Client: The target is mitochondrial cytochrome c oxidase subunit 12 from Smittium.

Target sequence: MTELKLNTPGYDGRFPQVNTSRRCYQNYVDYYRCILKQGEEYGPCKNLMKEFTSLCPVDWVTKWDEQREEGTFPFKLDD

Starting binder: SSSETEEEAIAQVEARMDEFEEMMSEWMKEQLEEEIKKNYPDGEAGAIRKEFNKEEEEWFKELRSERIEEVKEDFS

Co-folded model of the target and the binder:
Amino acid sequence: MTELKLNTPGYDGRFPQVNTSRRCYQNYVDYYRCILKQGEEYGPCKNLMKEFTSLCPVDWVTKWDEQREEGTFPFKLDD
Amino acid sequence: SSSETEEEAIAQVEARMDEFEEMMSEWMKEQLEEEIKKNYPDGEAGAIRKEFNKEEEEWFKELRSERIEEVKEDFS
Repeated sequence: MTELKLNTPGYDGRFPQVNTSRRCYQNYVDYYRCILKQGEEYGPCKNLMKEFTSLCPVDWVTKWDEQREEGTFPFKLDD
Repeated sequence: SSSETEEEAIAQVEARMDEFEEMMSEWMKEQLEEEIKKNYPDGEAGAIRKEFNKEEEEWFKELRSERIEEVKEDFS
């Protein structure tokens, strides 16, 4: 059995639709974790926002923003 | 929050994960169908959809497992 598959968390080489969605989700979550820790004006957090805005469907971001405001977003953002 | 049991917290997370997965799956499958239309012969489409479903399911299981583990950690 060969070890030809390089698997990093959140990446899939065969289906770019899954890969892009993983990246979208990760950047969205990482952005909100970043600004909760560092503040909204911290420059490096803004790069994460630019990335998820480019990668994510607008409908997902709208829904996730609503969920964060309502307290129903499924992932942990603070510590 | 402090009155919530571990069981109740897990059930709530699972319901929220179901909604999350459904929304993402619907969009990803639409994108897959566009790619199939462009790049794959009709005879291969069924096999590709089957493999896509498997890959999607594996990712969703990974996310769910991580989130449930976080919930259990909070109650430990």

Consultant: Every structure and outcome here comes from computation, not from measured binding.

Client: The binder's I48, in its second helix, only grazes the target's F15. Give me a call on I48K: keep, cut, or indifferent?

Consultant: Cut; predicted binding worsens sharply. The lysine still just brushes F15, while the binder's M28 loses the target's Q17 and its W59 loses S21. A positive charge may be unwelcome so near the target's R14.

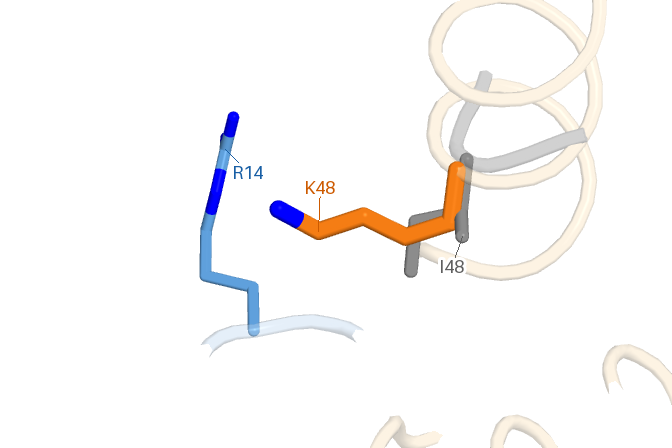
I48K near the target's R14, with the old binder laid onto the new pose, the old side chain gray, the new one orange and target residues blue. Only one of the repeated predictions is pictured each time, with dashes for its possible hydrogen bonds; the description keeps to bonds found in a majority of the models.

Client: M17, in the binder's first helix, rests against the target's F75. Is the binder predicted to bind better or worse after M17L?

Consultant: Better, by prediction, so this becomes the reference. Leucine reaches both P74 and F75, and its branched, less flexible side chain probably fits that nonpolar loop surface more snugly. Elsewhere, the binder's M24 gains the target's W64, and its E55 forms a hydrogen bond to the backbone of R14.

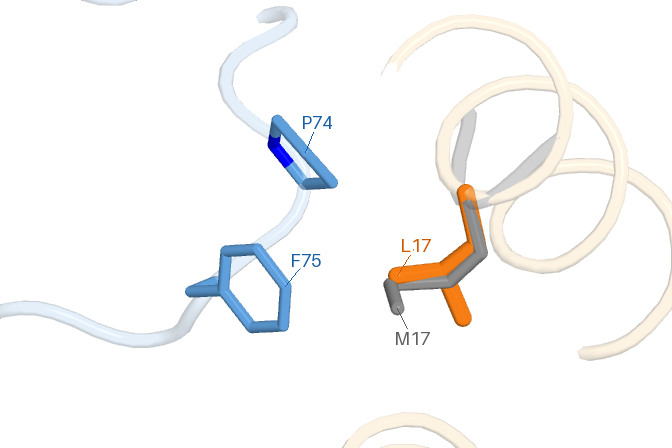
M17L beside the target's P74 and F75.

Client: The reference's E51, in the second helix, forms a salt bridge with the target's R14 and lies against F15. If we introduce E51A, should we expect an improvement?

Consultant: No, expect no meaningful change, and the reference stands. Alanine keeps the F15 contact but gives up the salt bridge. Two hydrogen bonds also go, from the binder's E35 to the target's Q17 and from E55 to the R14 backbone. The charge pair seems dispensable.

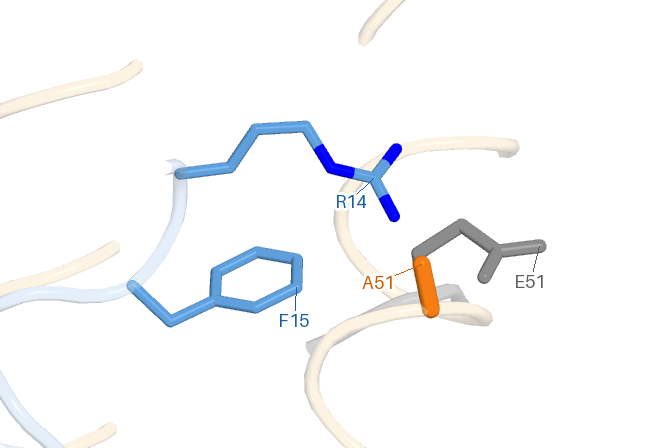
E51A with the target's R14 and F15.

Client: In the current reference, I48 sits against the target's F15. Does I48K strengthen the binder's predicted hold in this background?

Consultant: No, modelled binding gets much weaker, so isoleucine stays. Lysine leaves F15 and only skims R14. The binder's R67 picks up the target's K76, but E55 loses its bond to the R14 backbone. Both attempts suggest that this spot beside an aromatic ring and an arginine suits a nonpolar residue better than a positive one.

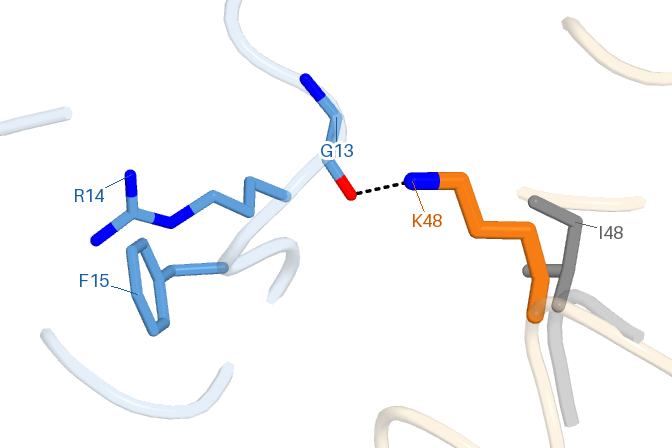
I48K beside the target's G13, R14 and F15.

Client: The binder's W27, in the first helix, lies against the target's P57 and W60. Could W27L boost the predicted affinity?

Consultant: No, it is predicted to reduce binding a great deal, and we drop it. Leucine touches the same two residues, but presumably cannot cover them as a broad indole ring does. The surroundings rearrange too: the binder's Q31 gains a hydrogen bond to the target's S21, among other new contacts, while F20 loses P74, and both M28 and E35 lose Q17.

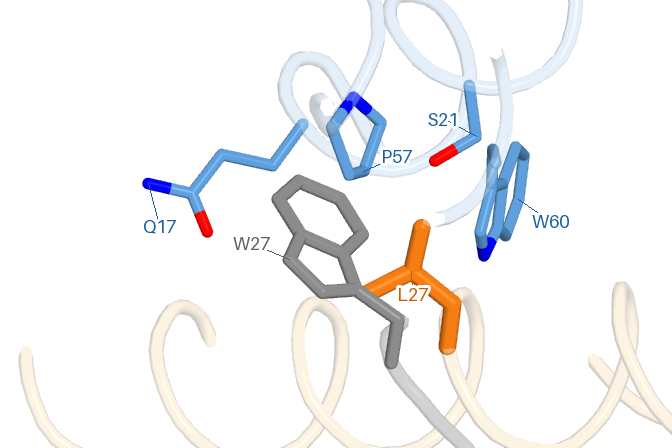
W27L among the target's Q17, S21, P57 and W60.

Client: The binder's L17 covers the target's P74 and F75. What is your call on L17A?

Consultant: Cut; computed binding falls steeply. Alanine makes no lasting contact, the binder settles in a different position, and its E35, E55 and R67 lose hydrogen bonds to the target. With methionine touching F75, leucine both residues and alanine neither, this position appears to need enough nonpolar bulk to anchor that end of the helix.

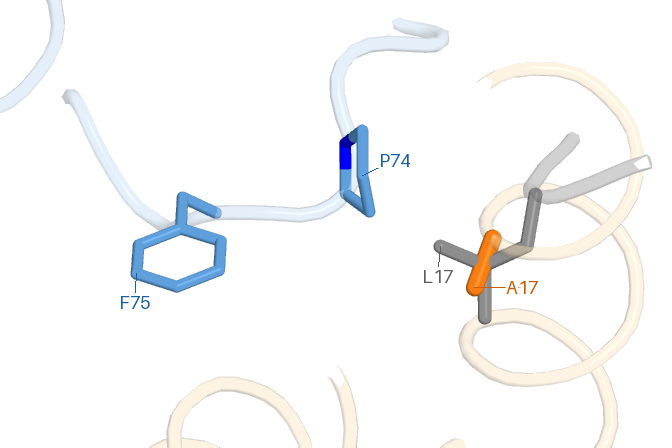
L17A facing the target's P74 and F75.

Client: L63, in the binder's second helix, meets the target's Y25 and F75. Is modelled binding stronger or weaker after L63V?

Consultant: Neither, it is predicted to be similar, so we retain leucine. Valine still reaches both rings, and the binder's R67 adds a contact with K76. A slightly smaller aliphatic side chain seems sufficient here.

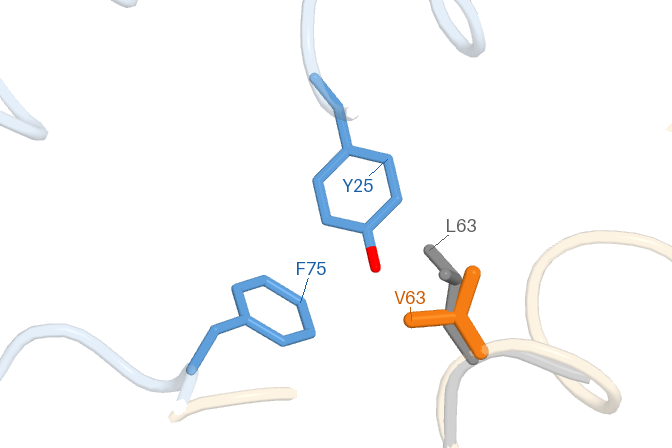
L63V with the target's Y25 and F75.

Client: The binder's N39, in the first helix, has no regular partner on the target. Should we expect N39W to help?

Consultant: No, expect about the same binding, and the reference is unchanged. Tryptophan finds no partner either, and the binder's E35 loses its hydrogen bond to Q17. A large ring probably offers little when it has nothing to lie against.

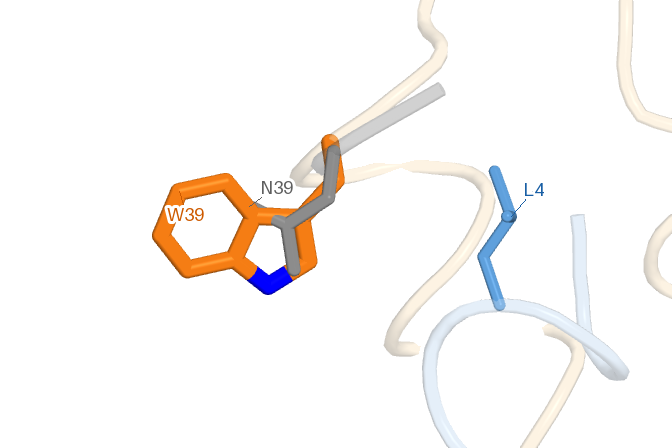
N39W shown with the target's L4.

Client: Q31, also in the binder's first helix, leans on the target's Q17. Is Q31T expected to tighten the hold?

Consultant: No, predicted binding gets weaker, so glutamine stays. Threonine still touches Q17, and the binder's R67 gains K76, but M24 loses W64 and E55 loses its bond to the R14 backbone. Threonine is shorter and less comfortable in a helix, which might disturb the fit, though its own contact does not explain the decline.

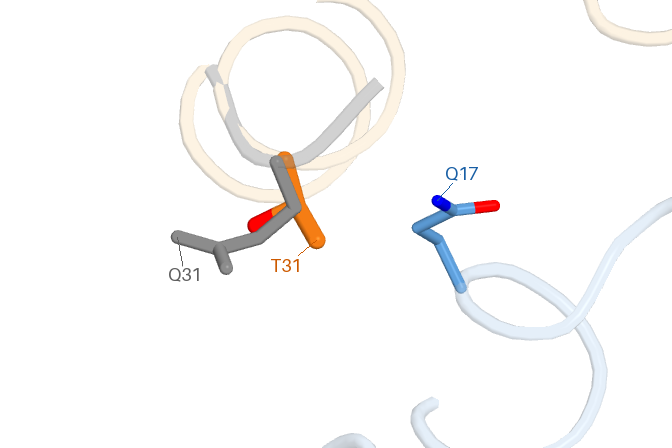
Q31T next to the target's Q17.

Client: The binder's M24, in the first helix, touches the target's S21, W60 and W64. Could M24A raise the computed affinity?

Consultant: No, binding is expected to stay level, and we leave the reference alone. Alanine retains only W60. The binder's F20 trades Y25 and P74 for W60, M23 loses W64, W59 gains V18, and E55 comes against R14. The surrounding residues seem able to adjust to the missing bulk.

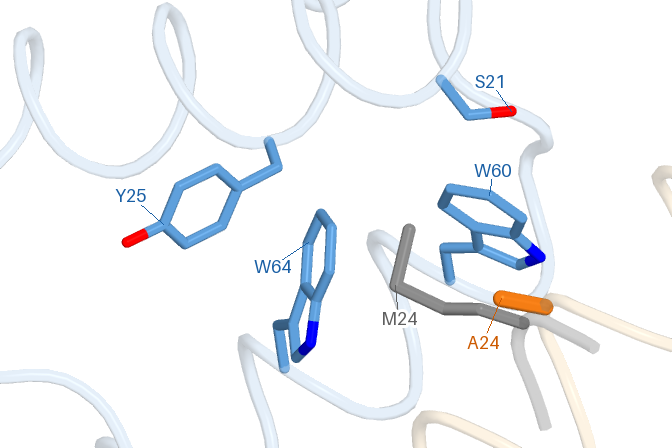
M24A among the target's S21, Y25, W60 and W64.

Client: Back to the binder's L63, against the target's Y25 and F75. Keep, cut, or indifferent on L63F?

Consultant: Cut; binding is predicted to be far worse. Phenylalanine touches both rings, but the binder's M24 loses W64, W59 loses S21, and E55 loses its bond to the R14 backbone. Since valine is tolerated, I infer a size limit: a rigid ring may prop the surfaces apart.

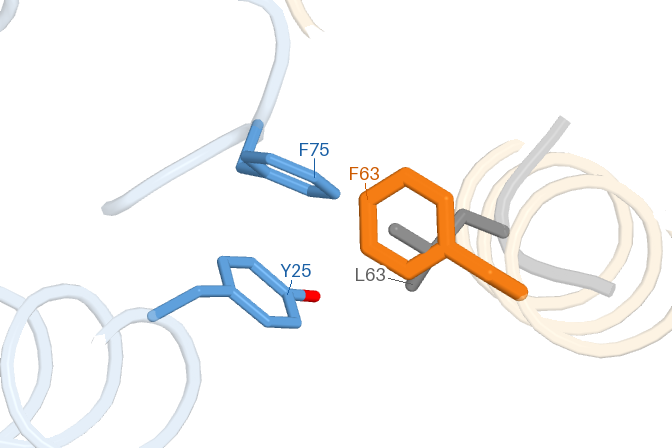
L63F with the target's Y25 and F75.

Client: The reference still has E51, paired with the target's R14 and touching F15. Is the binder predicted to fare better or worse with E51S?

Consultant: Worse, in the model, so it is set aside. Serine keeps neither contact, the binder's M24 loses W64, and E55 loses its bond to the R14 backbone. Alanine also lacks the salt bridge and holds level, so charge alone is an unlikely cause. The difference may be that glutamate and alanine both touch F15 and favor a helix more than serine does.

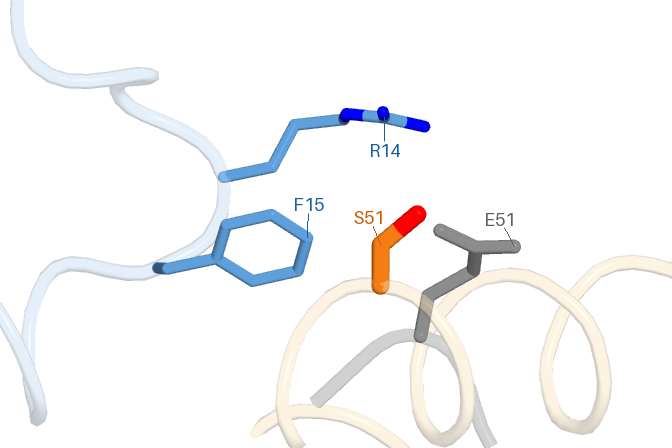
E51S with the target's R14 and F15.

Client: The binder's F20, in the first helix, nestles among the target's Y25, W64, P74 and F75. If we introduce F20W, should the binder improve?

Consultant: Yes, improvement is expected, and this becomes the reference, with M17L retained. Tryptophan has the same four partners, and its larger ring probably fills their largely aromatic pocket more completely. The binder's E55 gains a hydrogen bond to the F15 backbone and R67 reaches K76, while M24 loses S21 and E35 loses its bond to Q17.

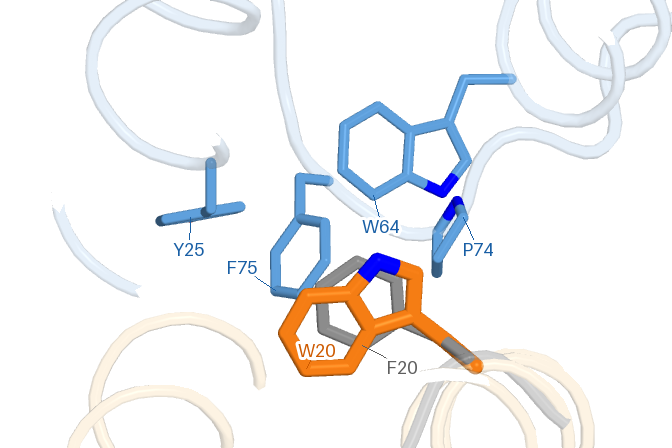
F20W among the target's Y25, W64, P74 and F75.

Client: E55, in the binder's second helix, now touches the target's Y11, G13, F15 and V18 and hydrogen bonds to the backbone of R14 and F15. Does E55D strengthen the modelled interaction?

Consultant: No, computed binding becomes much weaker, and glutamate stays. Aspartate loses all those contacts and lies near the target's D12, another negative charge. The binder's M28 also loses V18, W59 loses S21, and E62 loses its salt bridge with R22. One carbon shorter, the acid probably cannot reach the loop backbone and meets repulsion instead.

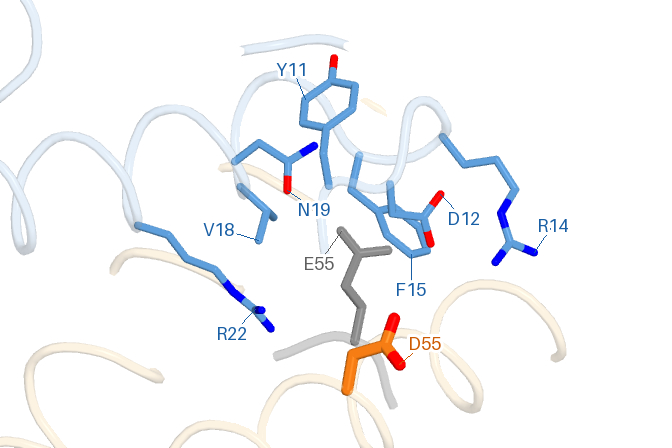
E55D with the target's Y11, D12, R14, F15, V18, N19 and R22.

Client: The binder's L32, in the first helix, rests on the target's F15. Could L32Y boost predicted binding?

Consultant: No, it is expected to reduce binding, so we keep leucine. Tyrosine still meets F15, but the binder's E55 loses G13 and both backbone hydrogen bonds. The bigger ring may nudge the target's loop away from that glutamate.

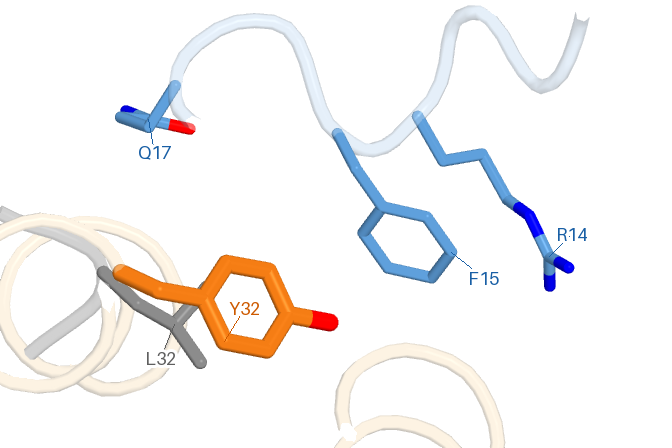
L32Y near the target's R14, F15 and Q17.

Client: In this reference, M24 contacts the target's W60 and W64. What is the call on M24W?

Consultant: Cut; predicted binding drops sharply. The new tryptophan lies against the target's R22 and Y25 instead, and the binder sits differently. Its W27 gains W64, but M23 loses W64, M28 loses Q17 and E55 loses G13. Alanine is tolerated in the earlier background, so the problem is plausibly too much bulk between the binder's W20 and W27.

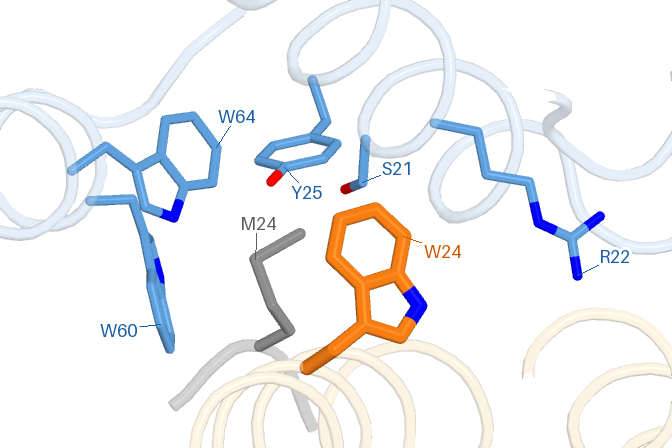
M24W among the target's S21, R22, Y25, W60 and W64.

Client: E62, in the binder's second helix, makes a salt bridge with the target's R22. Better or worse after E62L?

Consultant: Much worse, the prediction says, so glutamate remains. Leucine has no consistent target contact, and the binder moves. Its W27 picks up the target's S21 and C24, while M28 loses Q17, and E55 loses G13 and its bond to the R14 backbone. Unlike the charge pair at binder position 51, this one seems to help set the binder's orientation.

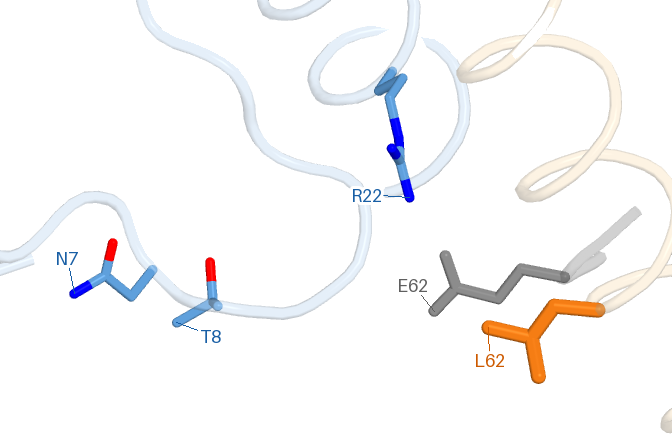
E62L with the target's N7, T8 and R22.

Client: The binder's K54, in the second helix, makes no persistent contact with the target. Should we expect a gain from K54N?

Consultant: No, expect essentially no change, and the reference stands. Asparagine does not engage the target either, so this is probably just an exchange of polar residues outside the interface.

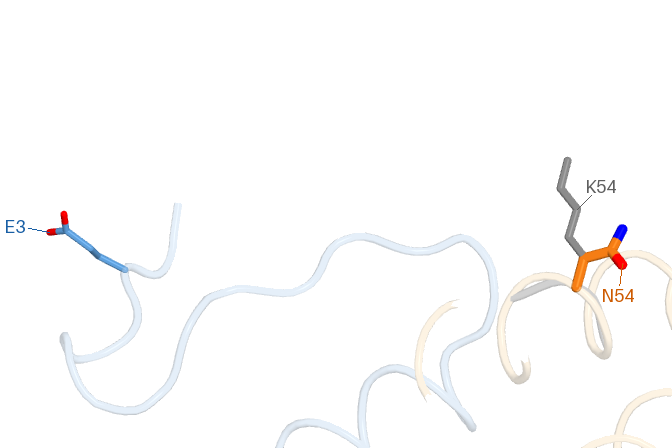
K54N shown with the target's E3.

Client: Which design comes out best overall?

Consultant: The one carrying M17L and F20W. It is predicted to bind better than the starting design, with a confidently modelled interface.

Final binder: SSSETEEEAIAQVEARLDEWEEMMSEWMKEQLEEEIKKNYPDGEAGAIRKEFNKEEEEWFKELRSERIEEVKEDFS

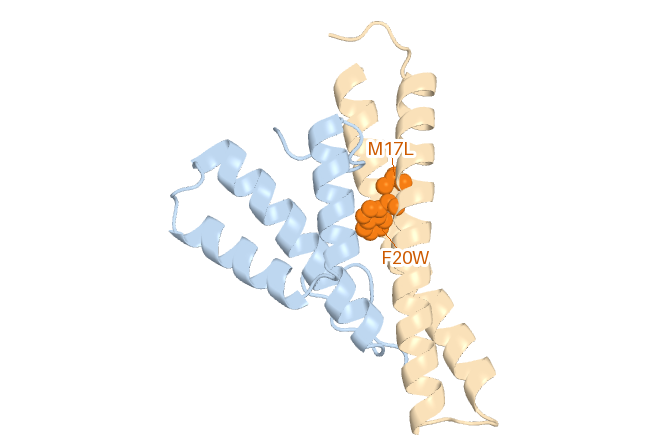
The final complex, with the target pale blue, the binder pale orange and the side chains that differ from the start as orange spheres.

Client: So what does this target want from a binder?

Consultant: The predictions favor nonpolar side chains of well-matched size. On the binder's first helix, that means leucine at 17 against the target's P74 and F75, tryptophan at 20 in the pocket of Y25, W64, P74 and F75, and tryptophan at 27 over P57 and W60. Binder position 24 does comparably with methionine or alanine, and 63 with leucine or valine. Around the target's F15, the binder's L32 and I48 are preferred, with glutamate or alanine at 51.

They also favor a few polar residues with enough reach: the binder's E55 for the backbone of the target's R14 and F15, E62 for R22, and Q31 beside Q17. They weigh against shrinking binder positions 17, 27 or 55, putting the tested aromatic rings at 24, 32 or 63, and placing lysine at 48, threonine at 31, serine at 51 or leucine at 62. The mutations at 39 and 54, which do not engage the target, make little predicted difference.